Biochemist: The target is an OmpA-like domain-containing protein from an unclassified Caulobacter: MMKRRDVLALAAGLSGLAVTRAAASSRPIPFTIVYFKPGGYEIDQRSVEDIPKLAARMLDPAEGSFGGRVSVKGHADGVELEAGLKRLALNRAQVVVETLVAAGVPRRRFFIEAAAEPMYPNDKADQRNCMAMVAW

The starting nanobody, numbered sequentially along its chain, is: EVQLVESGGGLVQAGGSLRLSCVASGITVSSSILAWYRQPPGNERDWVATIFPKSTMYADSVKGRFTVSRDNAKNTLYLQMNSLEPEDTATYYCWDHENDIWGQGTLVTVSS

Modelled complex:
Amino acid sequence: MMKRRDVLALAAGLSGLAVTRAAASSRPIPFTIVYFKPGGYEIDQRSVEDIPKLAARMLDPAEGSFGGRVSVKGHADGVELEAGLKRLALNRAQVVVETLVAAGVPRRRFFIEAAAEPMYPNDKADQRNCMAMVAW
Amino acid sequence: EVQLVESGGGLVQAGGSLRLSCVASGITVSSSILAWYRQPPGNERDWVATIFPKSTMYADSVKGRFTVSRDNAKNTLYLQMNSLEPEDTATYYCWDHENDIWGQGTLVTVSS
């Protein structure tokens, strides 16, 4: 029976504290990184949980960035690039866009890019490059 | 273990300049996503600037006045603050995005 009632109690607890912090209008960080499993465009589990929160921020009229352009830039690591996965960075950006659109964010807000080189270039196997950066 | 130690805060008159430092250990500053935040007295932390390996981002309120940089040999992140205003008064923190680690903060007071 951990159902809507348990979720509401948790949300109410967060609403008591988190809503107050949101209502205090602190300026949030203007980007989120969405991580992917290596070699593909499957969103890593940790980042899956962040998607609804990101969509909610983009849809919140109280956010200073509301209605503005959202940049989505996909990346690949050096190993993936050497393996000839040239479209992987673009596909990662596209997956993020489609996921946010499915969550209700208007498609017209998005500007998609693929990074020409890894964000973390010193180690070609650095899997932190298996990602897309969402900035607004 | 990741540690971030800020320094360089102090009292400065409006229009003045100050440079903050954040010395890092347990990470390599040149290959990290690091940010500066500030917490004005009695308020929540506000984002100031972020440095990526190949780019930077700034809050609108500090663009043109503040500059983030780093010294890879010293593994140190800097915040150069120019044309300071009383509303820049805050405790300034550095933050490591990947590990979610904060420094202890350094207080900046800008007097009229």
């Amino acid at each position: 029976m951990m159902k809507r009632r348990d979720v509401l109690a948790l949300a109410a607890g967060l609403s008591g504290l988190a809503v107050t912090r949101a209502a205090a209008s602190s300026r949030p960080i203007p980007f989120t990184i969405v991580y992917f499993k290596p070699g593909g465009y499957e969103i890593d589990q940790r980042s899956v949980e962040d998607i609804p929160k990101l969509a909610a921020r983009m849809l919140d009229p109280a956010e200073g960035s509301f209605g503005g352009r959202v940049s989505v830039k996909g990346h690949a690591d050096g190993v993936e690039l050497e393996a000839g996965l040239k479209r992987l960075a673009l596909n990662r950006a596209q997956v993020v866009v489609e996921t946010l659109v499915a969550a209700g964010v208007p498609r017209r807000r998005f500007f998609i890019e693929a990074a020409a080189e890894p964000m973390y270039p010193n180690d070609k196997a650095d899997q932190r490059n298996c990602m897309a950066m969402v900035a607004w | 273990e990741v540690q971030l130690v800020e320094s360089g805060g102090g009292l400065v008159q409006a229009g003045g300049s100050l440079r903050l430092s954040c010395v890092a250990s347990g990470i390599t500053v040149s290959s990290s996503i690091l940010a500066w935040y500030r917490q004005p007295p009695g308020n929540e932390r506000d984002w100031v600037a972020t440095i990526f390996p190949k780019s930077t981002m700034y809050a609108d309120s500090v663009k043109g006045r503040f500059t983030v940089s780093r010294d890879n040999a010293k593994n140190t992140l800097y915040l150069q603050m120019n044309s300071l205003e009383p509303e820049d008064t805050a405790t300034y923190y550095c933050w490591d995005h990947e590990n979610d680690i904060w420094g202890q903060g350094t207080l900046v007071t800008v007097s009229s």

Structural biologist: All structures and binding effects here are computed, not measured.

Biochemist: The first candidate is Ile33Pro + Phe52Met. Both original residues rest against target Phe31, and Phe52 also meets Met119 and Met133. What happens?

Structural biologist: The pair is expected to reduce affinity, so the starting design remains our template. No reliable binding pose emerges. Proline may distort CDR1, or methionine may fit less snugly than a ring.

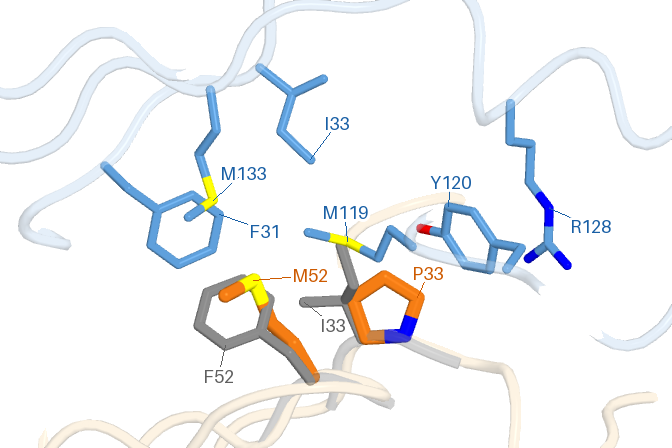
Ile33Pro + Phe52Met is overlaid on the template's pose near target Phe31, Met119 and Met133, with old side chains gray, new ones orange and target residues blue. The close-ups each come from a single predicted structure, whose polar contacts are dashed; only those that persist from model to model count as bonds in the text.

Biochemist: In CDR3, Glu98 forms a salt bridge with target Arg128. What about Glu98Asp?

Structural biologist: The calculation favors it, and it becomes the template. The bridge survives, although binder Trp95 loses contact with target Ile29. The shorter side chain may hold its charge in place with less loss of flexibility.

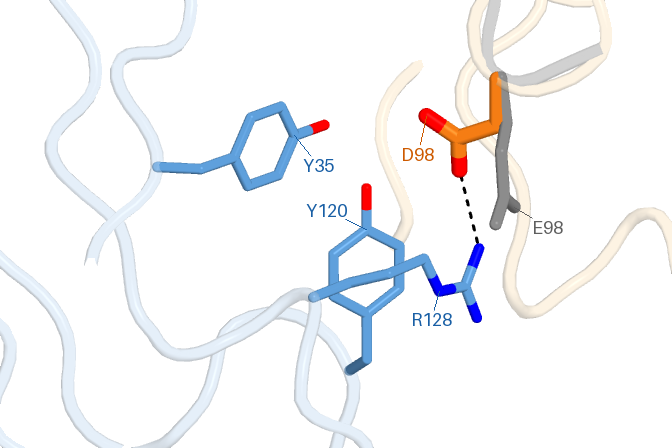
Glu98Asp appears beside target Tyr35, Tyr120 and Arg128, with the old binder overlaid on the new pose.

Biochemist: Ser31 hydrogen-bonds through its backbone to target Arg128, and Lys54 pairs with target Glu117. How does Ser31Ala + Lys54Arg fare?

Structural biologist: It is expected to enhance affinity greatly, and both edits carry forward. Ala31 lies against target Asn122. Arg54 keeps the salt bridge, packs against Glu117 and hydrogen-bonds to the backbone of target Pro118. Binder Pro53 shifts from target Tyr120 to Pro121, while binder Asp98 settles against Tyr120. Arginine's broader hydrogen-bonding reach plausibly helps, but neither edit can be credited alone.

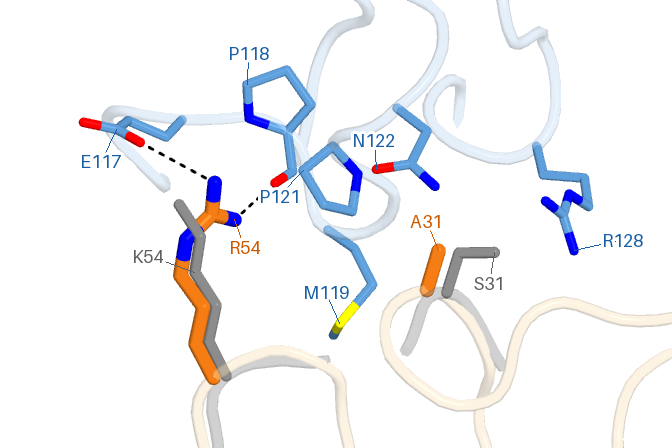
Ser31Ala + Lys54Arg is shown with target Glu117, Pro118, Asn122 and Arg128.

Biochemist: Asp98 now touches and hydrogen-bonds to target Tyr120, besides pairing with Arg128. What does Asp98Glu do?

Structural biologist: That is expected to be a much weaker binder, so Asp98 stays. Glutamate retains the salt bridge but loses the Tyr120 contacts, and binder Ala31 leaves target Asn122. The extra methylene probably keeps the carboxylate from serving both partners.

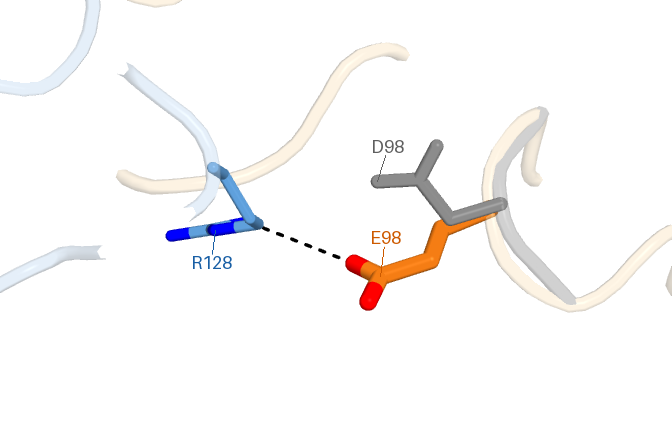
Asp98Glu is drawn with target Arg128, the old binder overlaid on the new pose.

Biochemist: And Asp98Gly, at that same position beside target Tyr120 and Arg128?

Structural biologist: By the model, it is far less likely to bind, and the template stands. Its pose is uncertain, but glycine has no side chain to offer either partner and may also loosen the loop.

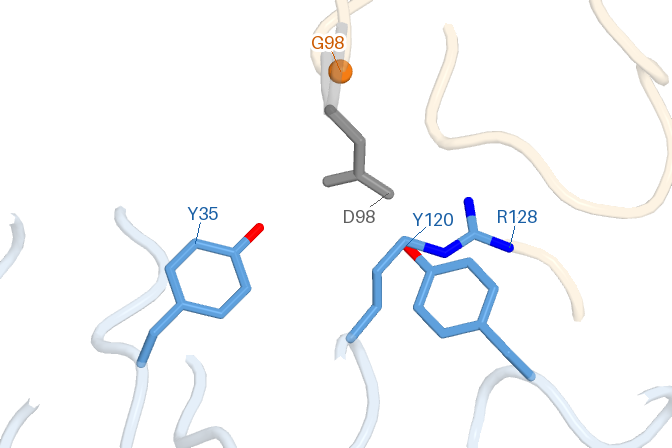
Asp98Gly is shown near target Tyr35, Tyr120 and Arg128.

Biochemist: Next door, His97 sits against the target's strand residues Phe31 and Ile33. How does His97Tyr compare?

Structural biologist: It is disfavored by the calculation and set aside. Tyrosine keeps that packing and adds a hydrogen bond to the backbone of target Ile33, so the contacts don't explain the result.

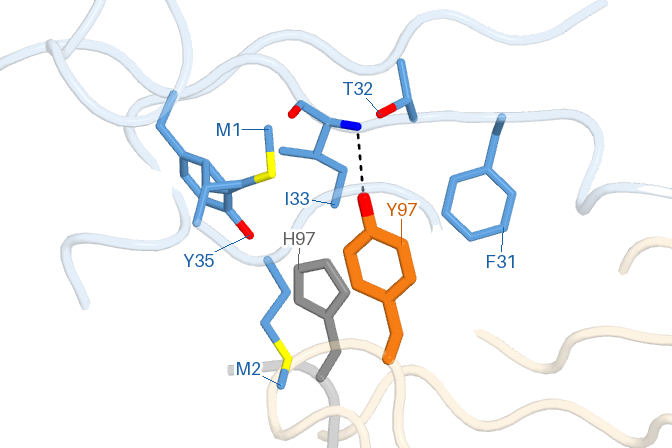
His97Tyr appears alongside target Phe31, Thr32, Ile33 and Tyr35.

Biochemist: What about Ala31Asp + His97Tyr? In the template, Ala31 touches target Asn122, and His97 meets target Phe31 and Ile33.

Structural biologist: This candidate is expected to be a stronger binder and becomes the template. Asp31 forms a salt bridge and a backbone hydrogen bond with target Arg128, packs against Tyr120 and Asn122, and hydrogen-bonds to the Asn122 backbone. Tyr97 makes the contacts just described. Since His97Tyr alone is disfavored, the gain points to Asp31, whose polar network apparently outweighs the nearby like charge of target Asp126.

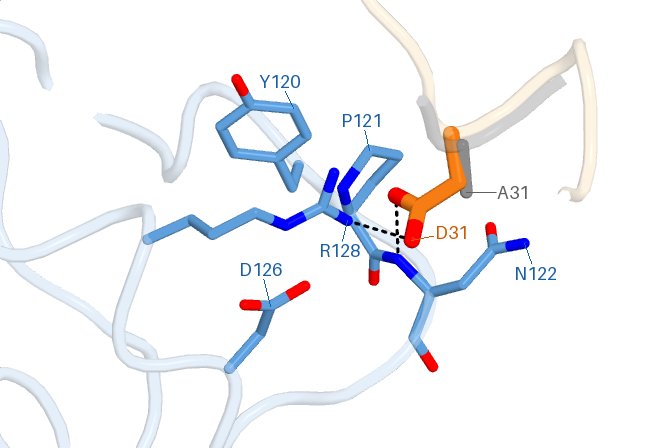
Ala31Asp is shown among target Tyr120, Asn122, Asp126 and Arg128.

Biochemist: Asp31 holds that network, and binder Ile33 now leans on target Tyr120. What comes of Asp31Trp + Ile33Tyr?

Structural biologist: The calculation strongly disfavors it, and neither edit is kept. The binder cannot be placed with confidence. Two bulky rings may crowd CDR1, and the charge facing target Arg128 is gone.

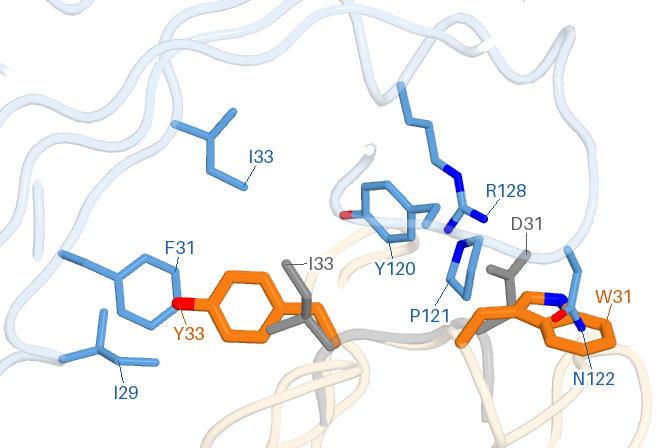
Asp31Trp + Ile33Tyr is overlaid on the template's pose near target Phe31, Tyr120, Asn122 and Arg128.

Biochemist: Ser32 only grazes target Tyr120, while Trp95 is back against target Ile29 in this template. How does Ser32Trp + Trp95Met do?

Structural biologist: It is expected to reduce affinity, leaving the template unchanged. Trp32 reaches target Arg128, but Met95 finds no lasting partner. Hydrogen bonds from binder Asp31 to target Asn122 and from binder Asp98 to target Tyr35 disappear. The new ring may disturb that polar region, though either edit could be responsible.

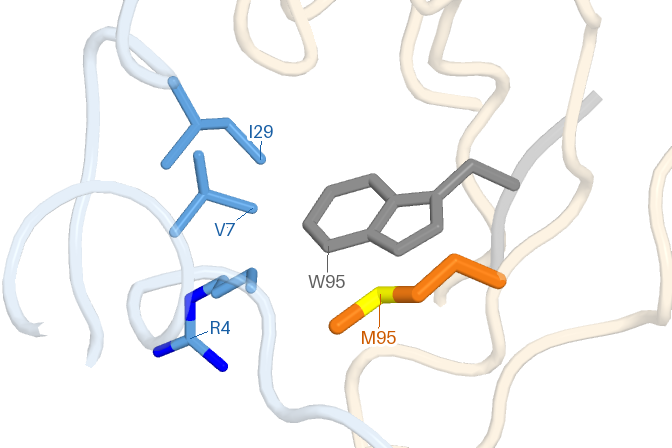
Trp95Met is drawn with target Arg4, Val7 and Ile29.

Biochemist: Take Asp31Tyr, replacing the aspartate that engages target Tyr120, Asn122 and Arg128. What is predicted?

Structural biologist: A much weaker binder is expected, so Asp31 stays. Tyrosine touches and hydrogen-bonds to Asn122 and keeps the backbone bond to Arg128. The salt bridge and Tyr120 packing are lost, however, suggesting that a neutral ring cannot replace a compact acid here.

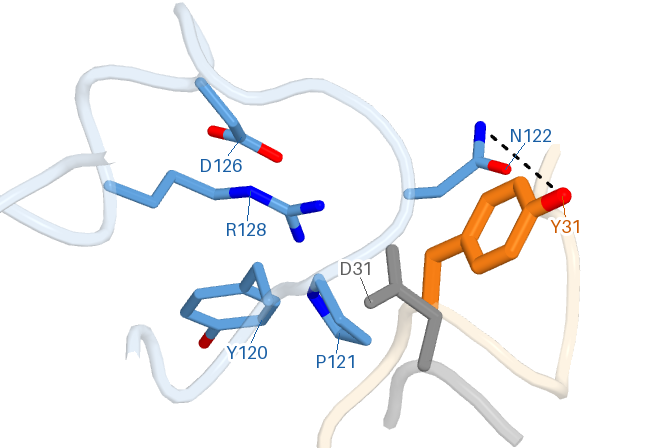
Asp31Tyr appears among target Tyr120, Asn122, Asp126 and Arg128.

Biochemist: In CDR2, Phe52 nestles among target Phe31, Met119 and Met133. What does Phe52Gln do?

Structural biologist: Binding becomes far less likely, by the model, and the template keeps Phe52. Glutamine reaches both methionines but loses Phe31. Binder Asp31 and Trp47 also lose hydrogen bonding to target Asn122 and Arg27, respectively. A polar amide probably suits this greasy patch poorly.

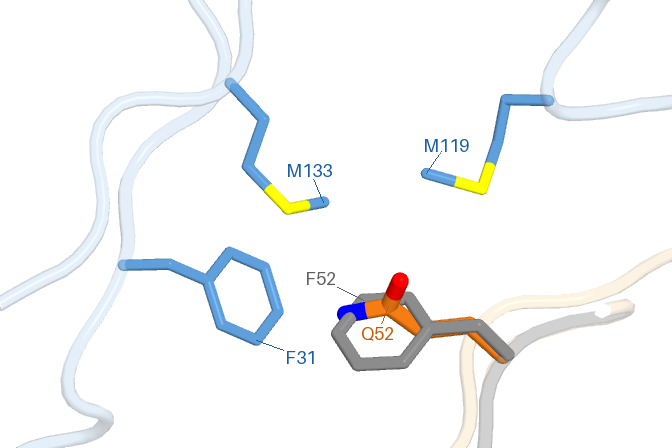
Phe52Gln is shown with target Phe31, Met119 and Met133.

Biochemist: How about Trp95His, changing the ring that rests on target Ile29?

Structural biologist: Predicted affinity is about the same, and the template stays as it is. Histidine makes no persistent contact with the target, so the Ile29 packing from this position seems to contribute little.

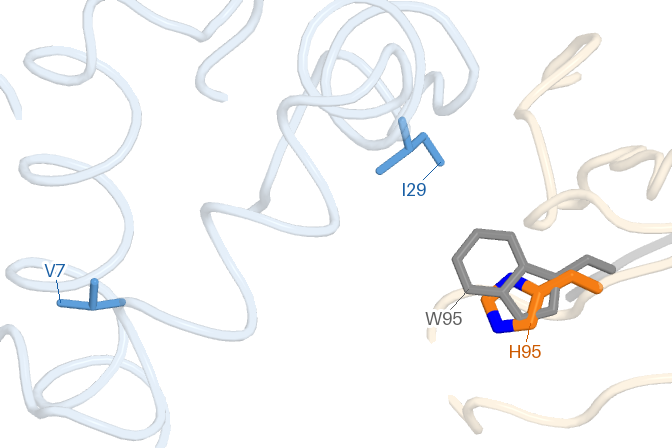
Trp95His is drawn near target Val7 and Ile29.

Biochemist: Asp100, in CDR3, just brushes target Met2, Arg4 and Val7. What follows from Asp100Lys?

Structural biologist: It is expected to enhance affinity and joins the template. Lysine has no stable target partner, and binder Met57 loses its packing against target Pro30, so direct contacts offer no explanation. Reversing a negative charge near the target's basic N-terminus might help at longer range.

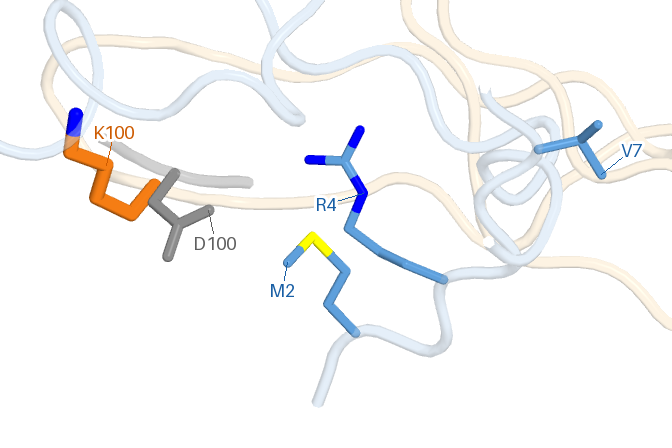
Asp100Lys appears with target Met2, Arg4 and Val7.

Biochemist: Phe52 still meets target Phe31, Met119 and Met133, while Met57 only skims target Pro30, Phe31 and Ala135. How does Phe52Tyr + Met57Phe fare?

Structural biologist: It is strongly disfavored by the calculation and is dropped. No dependable pose is found. Burying a hydroxyl at position 52 could be costly, or a rigid ring at 57 could clash, and the two effects cannot be separated.

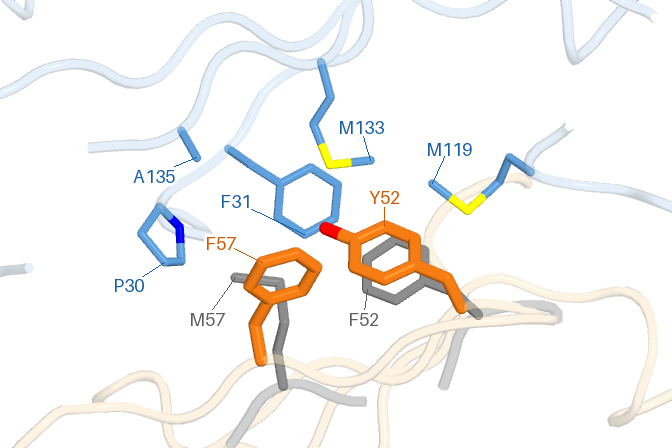
Phe52Tyr + Met57Phe is shown near target Pro30, Phe31, Met119, Met133 and Ala135.

Biochemist: And Asp31Val, at the position facing target Tyr120, Asn122 and Arg128?

Structural biologist: It is expected to reduce affinity sharply, so the template holds. Valine keeps the Asn122 packing and the backbone bond to Arg128, but has no salt bridge, and binder Asp98 loses its hydrogen bond to Tyr120. Compactness without the charge seems insufficient.

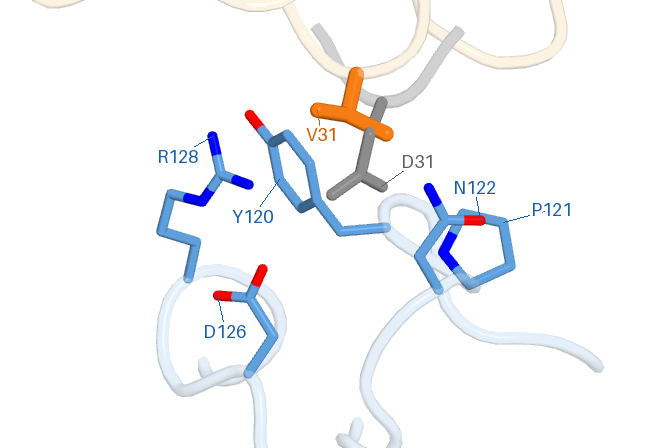
Asp31Val is drawn among target Tyr120, Asn122, Asp126 and Arg128.

Biochemist: Which design comes out best overall?

Structural biologist: The one carrying Ser31Asp + Lys54Arg + His97Tyr + Glu98Asp + Asp100Lys, which is expected to be a much stronger binder than the starting nanobody: EVQLVESGGGLVQAGGSLRLSCVASGITVSDSILAWYRQPPGNERDWVATIFPRSTMYADSVKGRFTVSRDNAKNTLYLQMNSLEPEDTATYYCWDYDNKIWGQGTLVTVSS

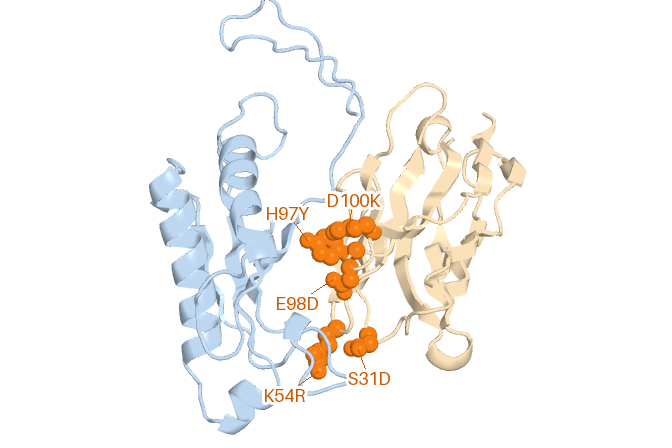
The whole final complex shows the target in pale blue and the binder in pale orange, with side chains that differ from the start as orange spheres.

Biochemist: What does this target want from a binder?

Structural biologist: The predictions favor short acids at binder positions 31 and 98, both engaging target Arg128 and Tyr120. Length matters as well as charge, since glutamate at 98 keeps the salt bridge yet is disfavored. They also favor phenylalanine at 52, against the hydrophobic patch of target Phe31, Met119 and Met133.

Arginine at 54 appears to suit target Glu117, though it is never assessed alone, and lysine is preferred to aspartate at 100. Binder Tyr97 lies along a target strand without evidence of a benefit of its own, while position 95 tolerates histidine. The binder's framework residues 44 to 47 contact the target loop from Ser26 to Pro30, but no edit probes them.

The calculations argue against neutral replacements for Asp31, glutamate or glycine at 98, and glutamine at 52. Paired edits that replace Phe52 or bring large rings into CDR1 are disfavored too, although the responsible residue is less certain.